The starting design, a 63-residue minibinder, lay against the bacterial DNA recombination-mediator protein A through its first two helices and the loop between them.

Target sequence: MKYKIGVFGSAGGEAEIVKATMKSEKIGRAIATAGNIVVTGACPGLPYAAAVGAHESGGEVWGFSPLRNQKDHSKFFPDDDPRVYSKIVFVPKNFPFARDLEVTRKYRNVMSTATCDAGVIIAGRWGTMHEFCSLHDYGRVIGVLVKSGGFADELPRLLKETSKKRKAKIIFESNPVKLVNLVIGELKRRKS

Starting design: RRYFRKVFKKLLPRLSVRKHYDLLIAYLAAGEPTSERAVKAFLRGVAKKFPPRERRAILRMAR

Structure prediction before any mutation:
Amino acid sequence: MKYKIGVFGSAGGEAEIVKATMKSEKIGRAIATAGNIVVTGACPGLPYAAAVGAHESGGEVWGFSPLRNQKDHSKFFPDDDPRVYSKIVFVPKNFPFARDLEVTRKYRNVMSTATCDAGVIIAGRWGTMHEFCSLHDYGRVIGVLVKSGGFADELPRLLKETSKKRKAKIIFESNPVKLVNLVIGELKRRKS
Amino acid sequence: RRYFRKVFKKLLPRLSVRKHYDLLIAYLAAGEPTSERAVKAFLRGVAKKFPPRERRAILRMAR
């Protein structure tokens, strides 16, 4: 496994997002079959769909939990199958805000995005916006799945309106497999 | 939703990762029934889509 590629998106299990769920699974599968590591926030919804897709393809999945240990994680996210994760990184017990879930969610987002060589954005709300901004500030490669709903679909308009110099390479594509291939292609270009 | 979570947790060791995920997606698509009666009806309806061993495990939870 060479690149660490995050998949960030809506963490809810809403029935109306079934097509986006299948697209996220395809993204996870495509990352894994290219020999790369899927990184997620270890949360349900679209990130979990990507984790399932990667796991079923024999890929490695790294989950970043906002909880302090596996017991607390499984209690908080009881519907997710922990077998999808090759490893889960927890918040350190000595983190000064370890008991404040809203703070540990942000700590987890910083850790997961800092770990990534690239990120893929699918739909999403406030948490996904935080992850996008982190990846951008780190100068990462960012794939955005357009026609996926939520924050991802607002990005073309928002970025046009800012017209500010970008630190990150941002790639827009509606096809999940093609998006992953474009992200990996850009990562390879950067190393060469 | 609490009743479904008990069932789902008990099924975890009896289903592959793929089949556990398939069941979750089907549950969400069915509107997340909450009562014991509704969950059992859901399980009976969905079980037909699973291989025999996993089908039996699901149907046991619907008894």

In binder helix 1, Arg5 touched target Pro78 and formed a salt bridge with Asp79, while Phe8 and Leu12 rested on Asp79 and Asp81 of the same acidic loop. Binder Leu12 and Leu15 made backbone hydrogen bonds to target Arg83. In helix 2, Val17 met target His55 and Arg83, and Tyr21 lay on target Tyr48, Ala49 and Val52. Binder Arg18 paired with target Glu25 and touched Glu56, close to the like charge of target Arg29.

All structures and binding outcomes here were computed predictions, not measurements. Each variant was built on and compared with the baseline, the best design up to that point.

With A29R+E32K, computed binding went up. In helix 2, Ala29 had lacked a steady contact, whereas arginine reached target Val18. In the following loop, Glu32 had only grazed target Gly13, but lysine lay against Glu14 and formed a salt bridge, so the charge reversal plausibly suited this acidic spot. Binder Tyr21 also gained contacts with target Thr21 and Glu25, while Arg5 lost its salt bridge. Neither edit was isolated, and both entered the baseline.

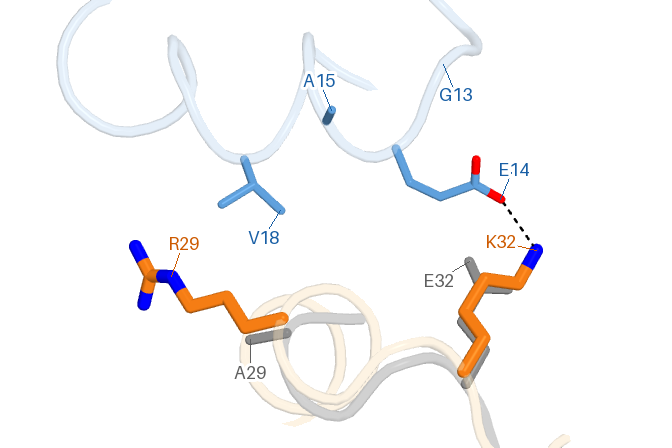
A29R+E32K near target Glu14 and Val18, with old side chains in gray, new ones in orange and target residues in blue. The close-ups each come from a single predicted structure, whose polar contacts are dashed; the text counts only contacts that most of the models share.

L12M+Y21H came out ahead in the prediction. Methionine kept the contacts that leucine had made with target Asp81 and Arg83. Histidine still lay on target Tyr48, Ala49 and Val52, but hydrogen-bonded to Glu25 where tyrosine had bonded to Thr21. A smaller polar ring may have suited this border between acidic and hydrophobic surface, although the credit could not be divided. Both edits were carried forward.

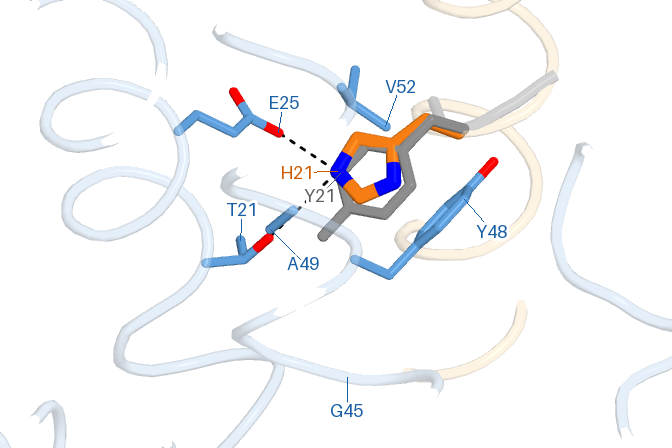
Y21H among target Thr21, Glu25, Tyr48, Ala49 and Val52.

R18Q sent computed binding sharply down. In the baseline, binder Arg18 formed salt bridges with target Glu25 and Glu56. Glutamine is shorter and uncharged, and the variant could not be placed reliably on the target, suggesting that those charge pairs anchored helix 2.

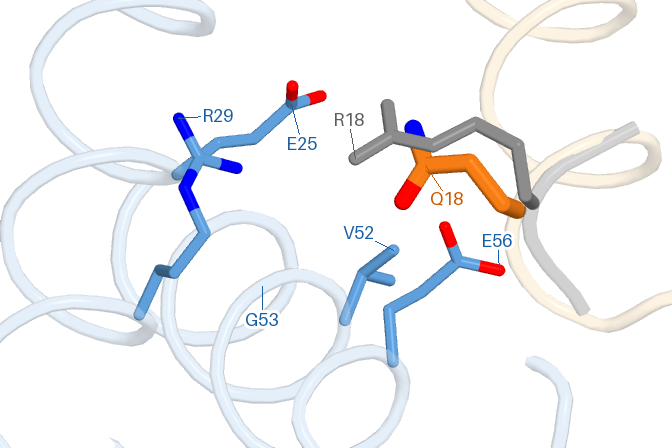
R18Q laid onto the baseline pose, near target Glu25, Arg29 and Glu56.

R18Y fell far behind in the prediction. Tyrosine offered bulk and a hydroxyl group but no positive charge for the target glutamates, and again no dependable binding position emerged.

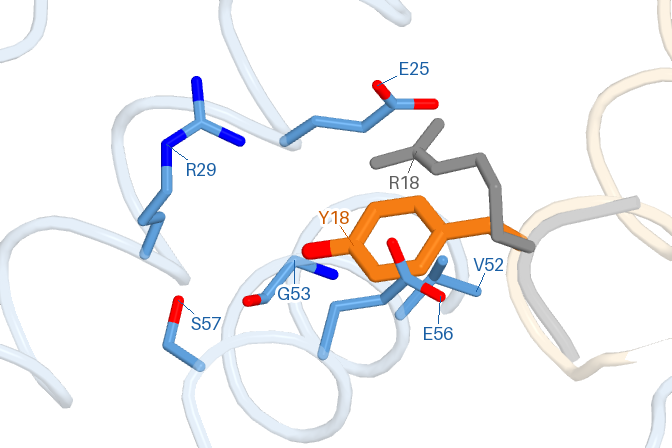
R18Y laid onto the baseline pose, near target Glu25, Val52 and Glu56.

For S16D, computed binding dropped steeply. Ser16, in the loop leading into helix 2, had only brushed target Arg83, yet aspartate left the binder's placement uncertain. Added negative charge may have been unwelcome near an acidic surface, but the contacts did not explain the loss.

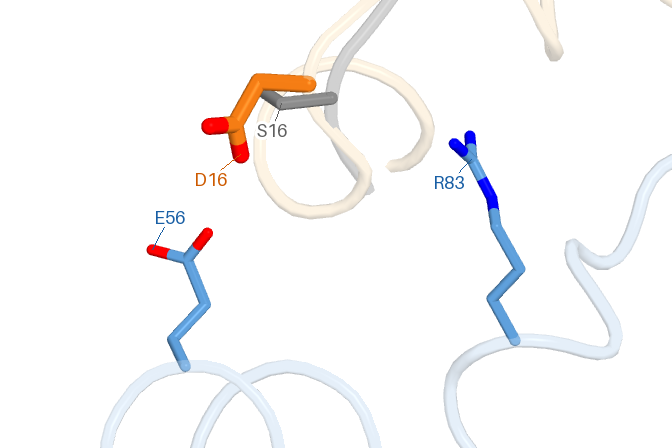
S16D laid onto the baseline pose, near target Glu56 and Arg83.

H21E+L24K came out behind in the prediction. Glutamate gave up the histidine's hydrogen bond to target Glu25 and its contact with Ala49, and placed a like charge beside Glu25. Leu24 in helix 2 had scarcely reached target Asp79, whereas lysine lay against it, hydrogen-bonded to its backbone and paired with Asp80. Repulsion at binder position 21 may have outweighed these additions.

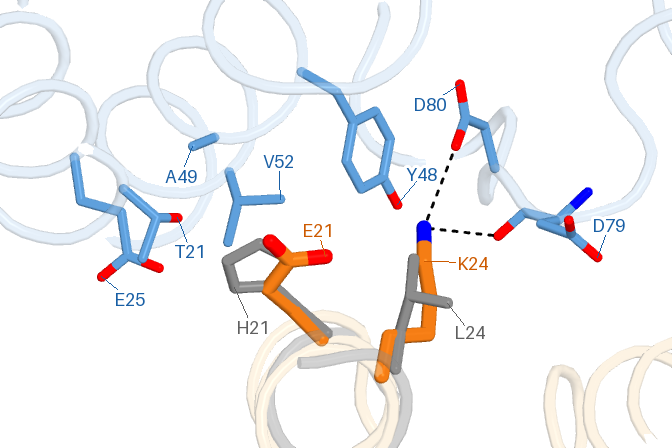
H21E+L24K near target Glu25, Val52, Asp79 and Asp80.

Computed binding went down with R5Q+L28A. Glutamine touched target Pro78 as arginine had. Near the end of helix 2, Leu28 had rested on target Val18, which alanine hardly reached, and binder Lys32 lost its hold on Glu14. Weaker support at this end was one possible cause.

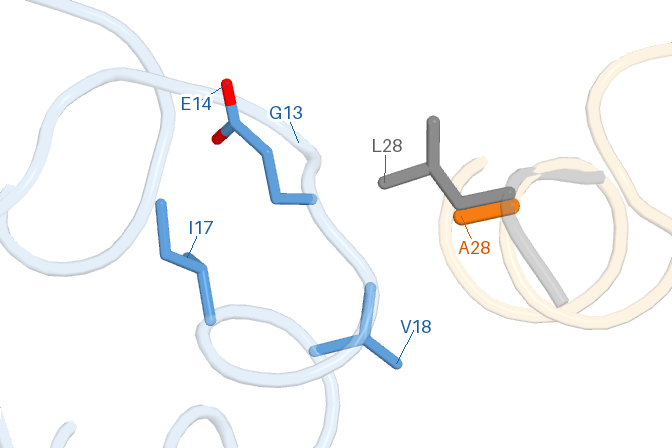
L28A near target Glu14, Ile17 and Val18.

R18K+L28I also lowered computed binding. The binder adopted a different pose, with Lys18 paired to target Asp79 instead of Glu25 and Glu56, and Ile28 against target Met22 and Glu25 instead of Val18. Positive charge alone may have been insufficient without arginine's reach and broad guanidinium group, though the branched isoleucine could also have driven the shift.

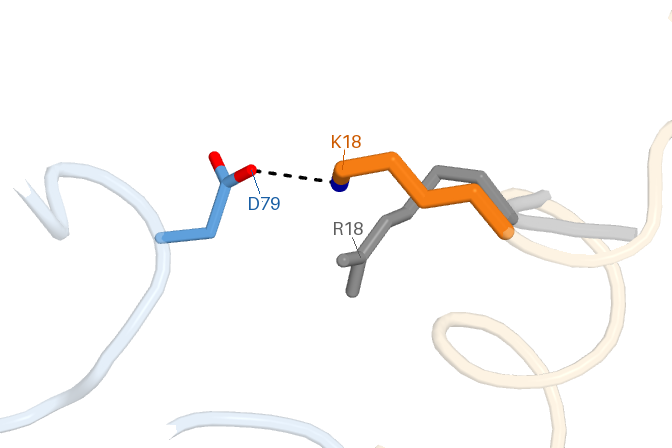
R18K near target Asp79, with the old binder laid onto the new pose.

L24R came out far ahead in the prediction. Where leucine had made only glancing contact, arginine lay along target Asp79 and formed a salt bridge with Asp80. A long, positive side chain appeared to suit the acidic loop, even though binder Arg18 no longer pressed against Glu56, nor His21 against Tyr48. Because lysine had made similar contacts, the result also pointed to H21E as the likelier liability in that earlier pair. L24R joined the baseline.

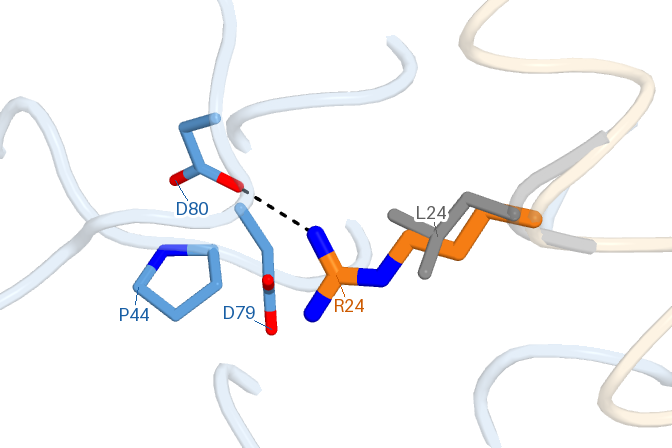
L24R beside target Pro44, Asp79 and Asp80.

With R5K+R18H, computed binding went down by a wide margin. Lysine preserved the salt bridge to target Asp79 that Arg5 made in the new baseline. His18 touched target Val52 and Glu56, but offered Glu25 and Glu56 hydrogen bonds in place of salt bridges, and binder Asp22 came close to the like charge of Glu25. As histidine is mostly neutral, lost charge pairing was the likelier cause.

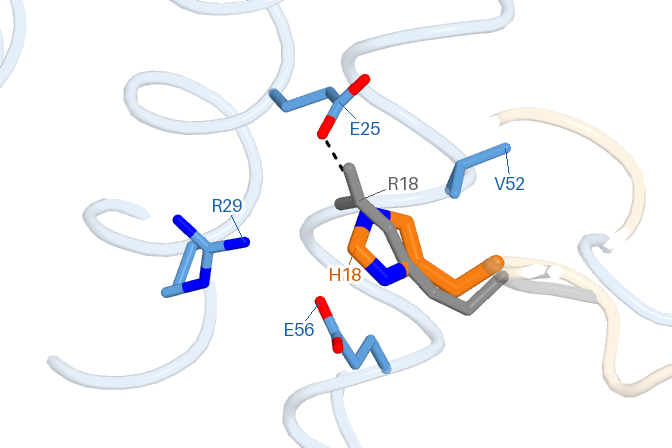
R18H among target Glu25, Arg29, Val52 and Glu56.

R5A+L28A finished behind in the prediction. Ala5 could not pair with target Asp79, and Ala28 gave up the leucine's close fit against target Glu14 and Val18. Binder Met12 gained contact with Asp79, but Val17, His21 and Arg29 parted from target Val84, Thr21 and Val18, respectively. Either truncation could have loosened the interface.

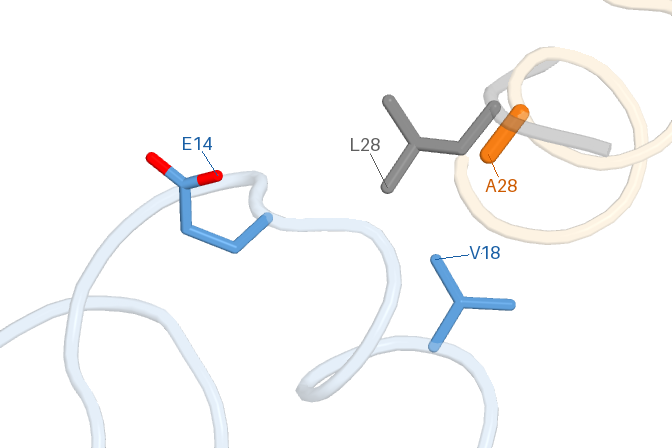
L28A beside target Glu14 and Val18.

L28F+R29M reduced computed binding. Both new side chains still rested on target Val18, but phenylalanine lacked the leucine's contact with Glu14, and methionine removed a positive charge. Making this end of helix 2 more hydrophobic thus brought no predicted benefit.

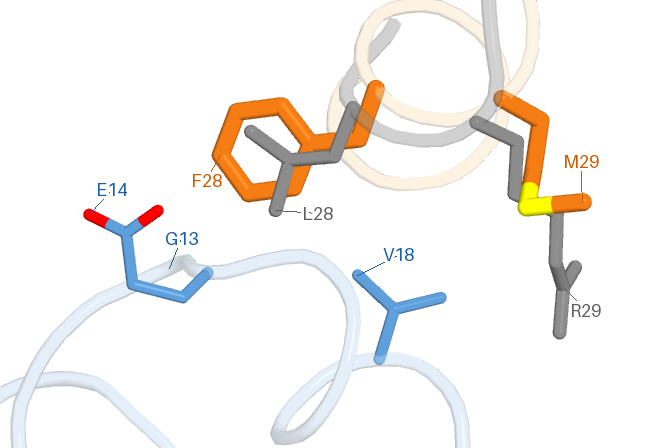
L28F+R29M near target Gly13, Glu14 and Val18.

P13A left computed binding essentially level. Pro13, at the end of helix 1, had skimmed target Arg83, and alanine made no lasting contact. Binder Val17 lost touch with target Val84 and Asp22 approached Glu25, with little apparent consequence. The baseline kept its proline.

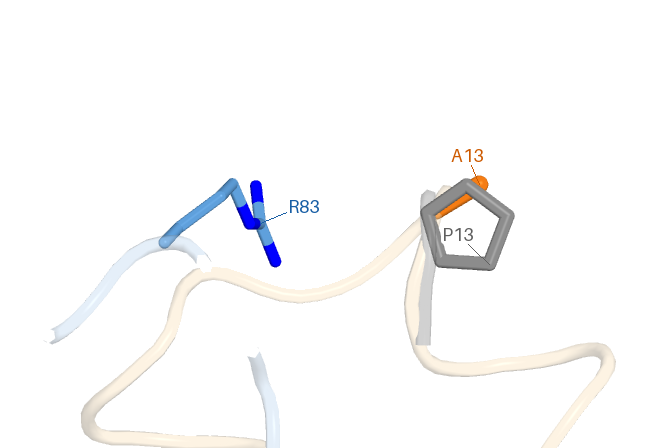
P13A near target Arg83.

M12R+R29F came out behind in the prediction. Arg12 retained the methionine's contacts and added hydrogen bonds to the backbone of target Pro78 and Asp80, while Phe29 stayed on Val18. Binder Arg18 and Leu28 gained contact with target Glu56 and Ile17, but Val17 left Val52 and Val84, and His21 lost its bond to Thr21. Those losses may have offset the new bonds.

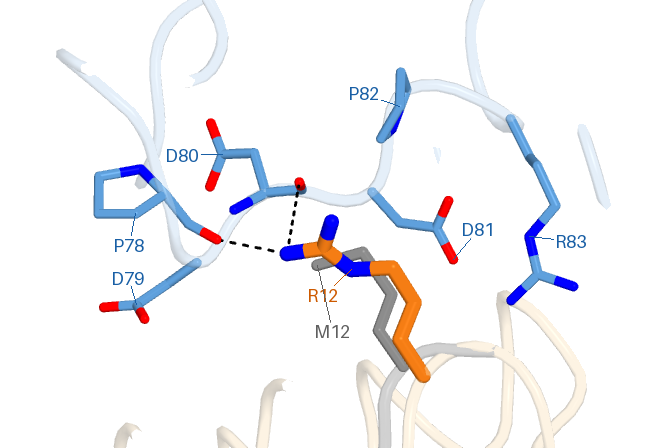
M12R along the target stretch from Pro78 to Arg83.

Computed binding fell heavily with R5A+I25F. Alanine again removed the salt bridge to target Asp79. In helix 2, Ile25 had rested on target Thr21, and phenylalanine extended to Val18 as well. Binder His21 and Leu28 gained contact with target Tyr48 and Ile17, but His21 lost its bond to Thr21 and Val17 left Val84. The bulky ring may have disturbed the seating of the helix, though its effect was not separated from that of R5A.

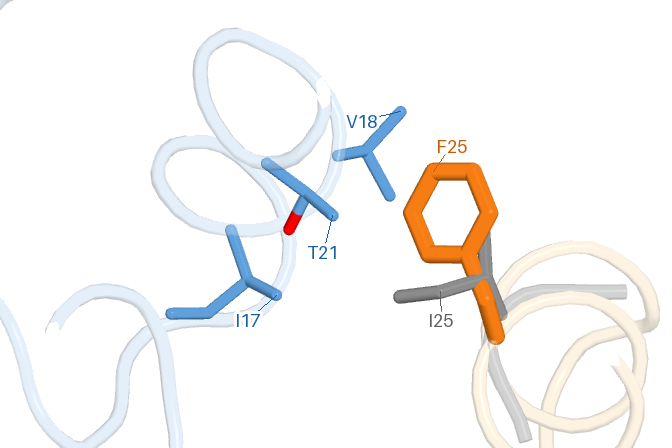
I25F beside target Ile17, Val18 and Thr21.

R29F alone came out behind in the prediction. Phenylalanine touched target Val18 just as arginine had, but binder His21 lost its hydrogen bond to Thr21. Together with the methionine variant, this suggested a preference for a positive or polar side chain here, although the local contacts did not show why. It also meant that M12R need not have caused the earlier decline.

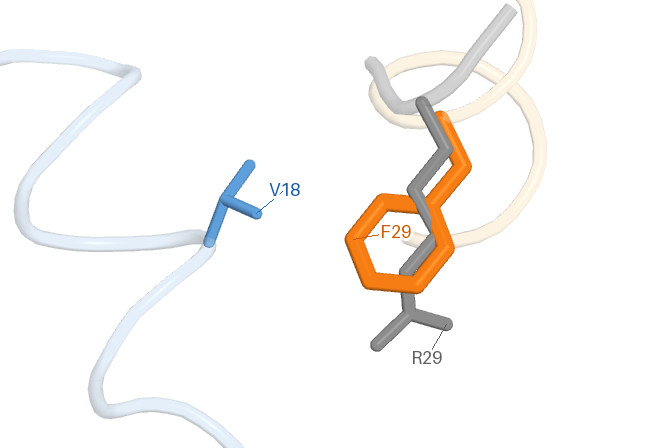
R29F beside target Val18.

The best design overall combined L12M+Y21H+L24R+A29R+E32K. Its interface was modelled confidently, and its computed binding was far above that of the starting design.

Final design: RRYFRKVFKKLMPRLSVRKHHDLRIAYLRAGKPTSERAVKAFLRGVAKKFPPRERRAILRMAR

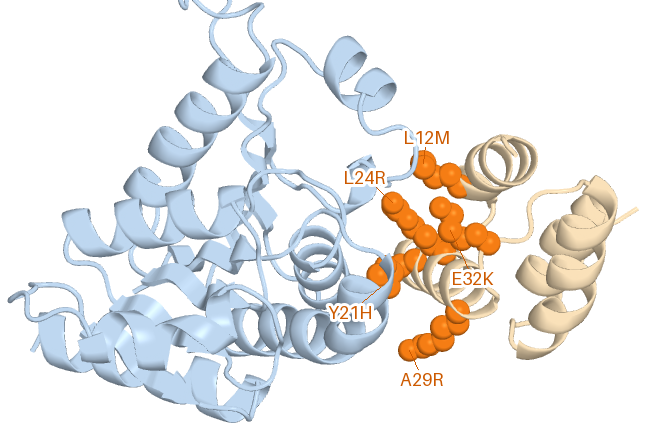
The final complex, with the target in pale blue, the binder in pale orange and side chains that differ from the start as orange spheres.

For this target, the predictions favored long, positive side chains facing its acidic patches. The clearest cases were binder Arg18, spanning target Glu25 and Glu56, and Arg24, against Asp79 and Asp80. Binder Arg5 at Asp79 and Lys32 at Glu14 fitted the pattern, though neither was tested alone. The favored design also placed a small polar ring, His21, between target Thr21, Glu25 and Val52, and arginine at position 29 over Val18. Aliphatic side chains supplied much of the packing: binder Val17 on target Val52, His55, Arg83 and Val84, Ile25 on Thr21, and Leu28 on Glu14 and Val18. Binder Phe8 and Met12 covered the acidic loop, with Met12 and Leu15 making backbone bonds to target Arg83.

The predictions argued against replacing binder Arg18, placing aspartate at position 16 or putting phenylalanine at position 29. Less firmly, because the edits came in pairs, they also disfavored glutamate at binder position 21, phenylalanine at 25, and any of the tested replacements for Arg5 or Leu28.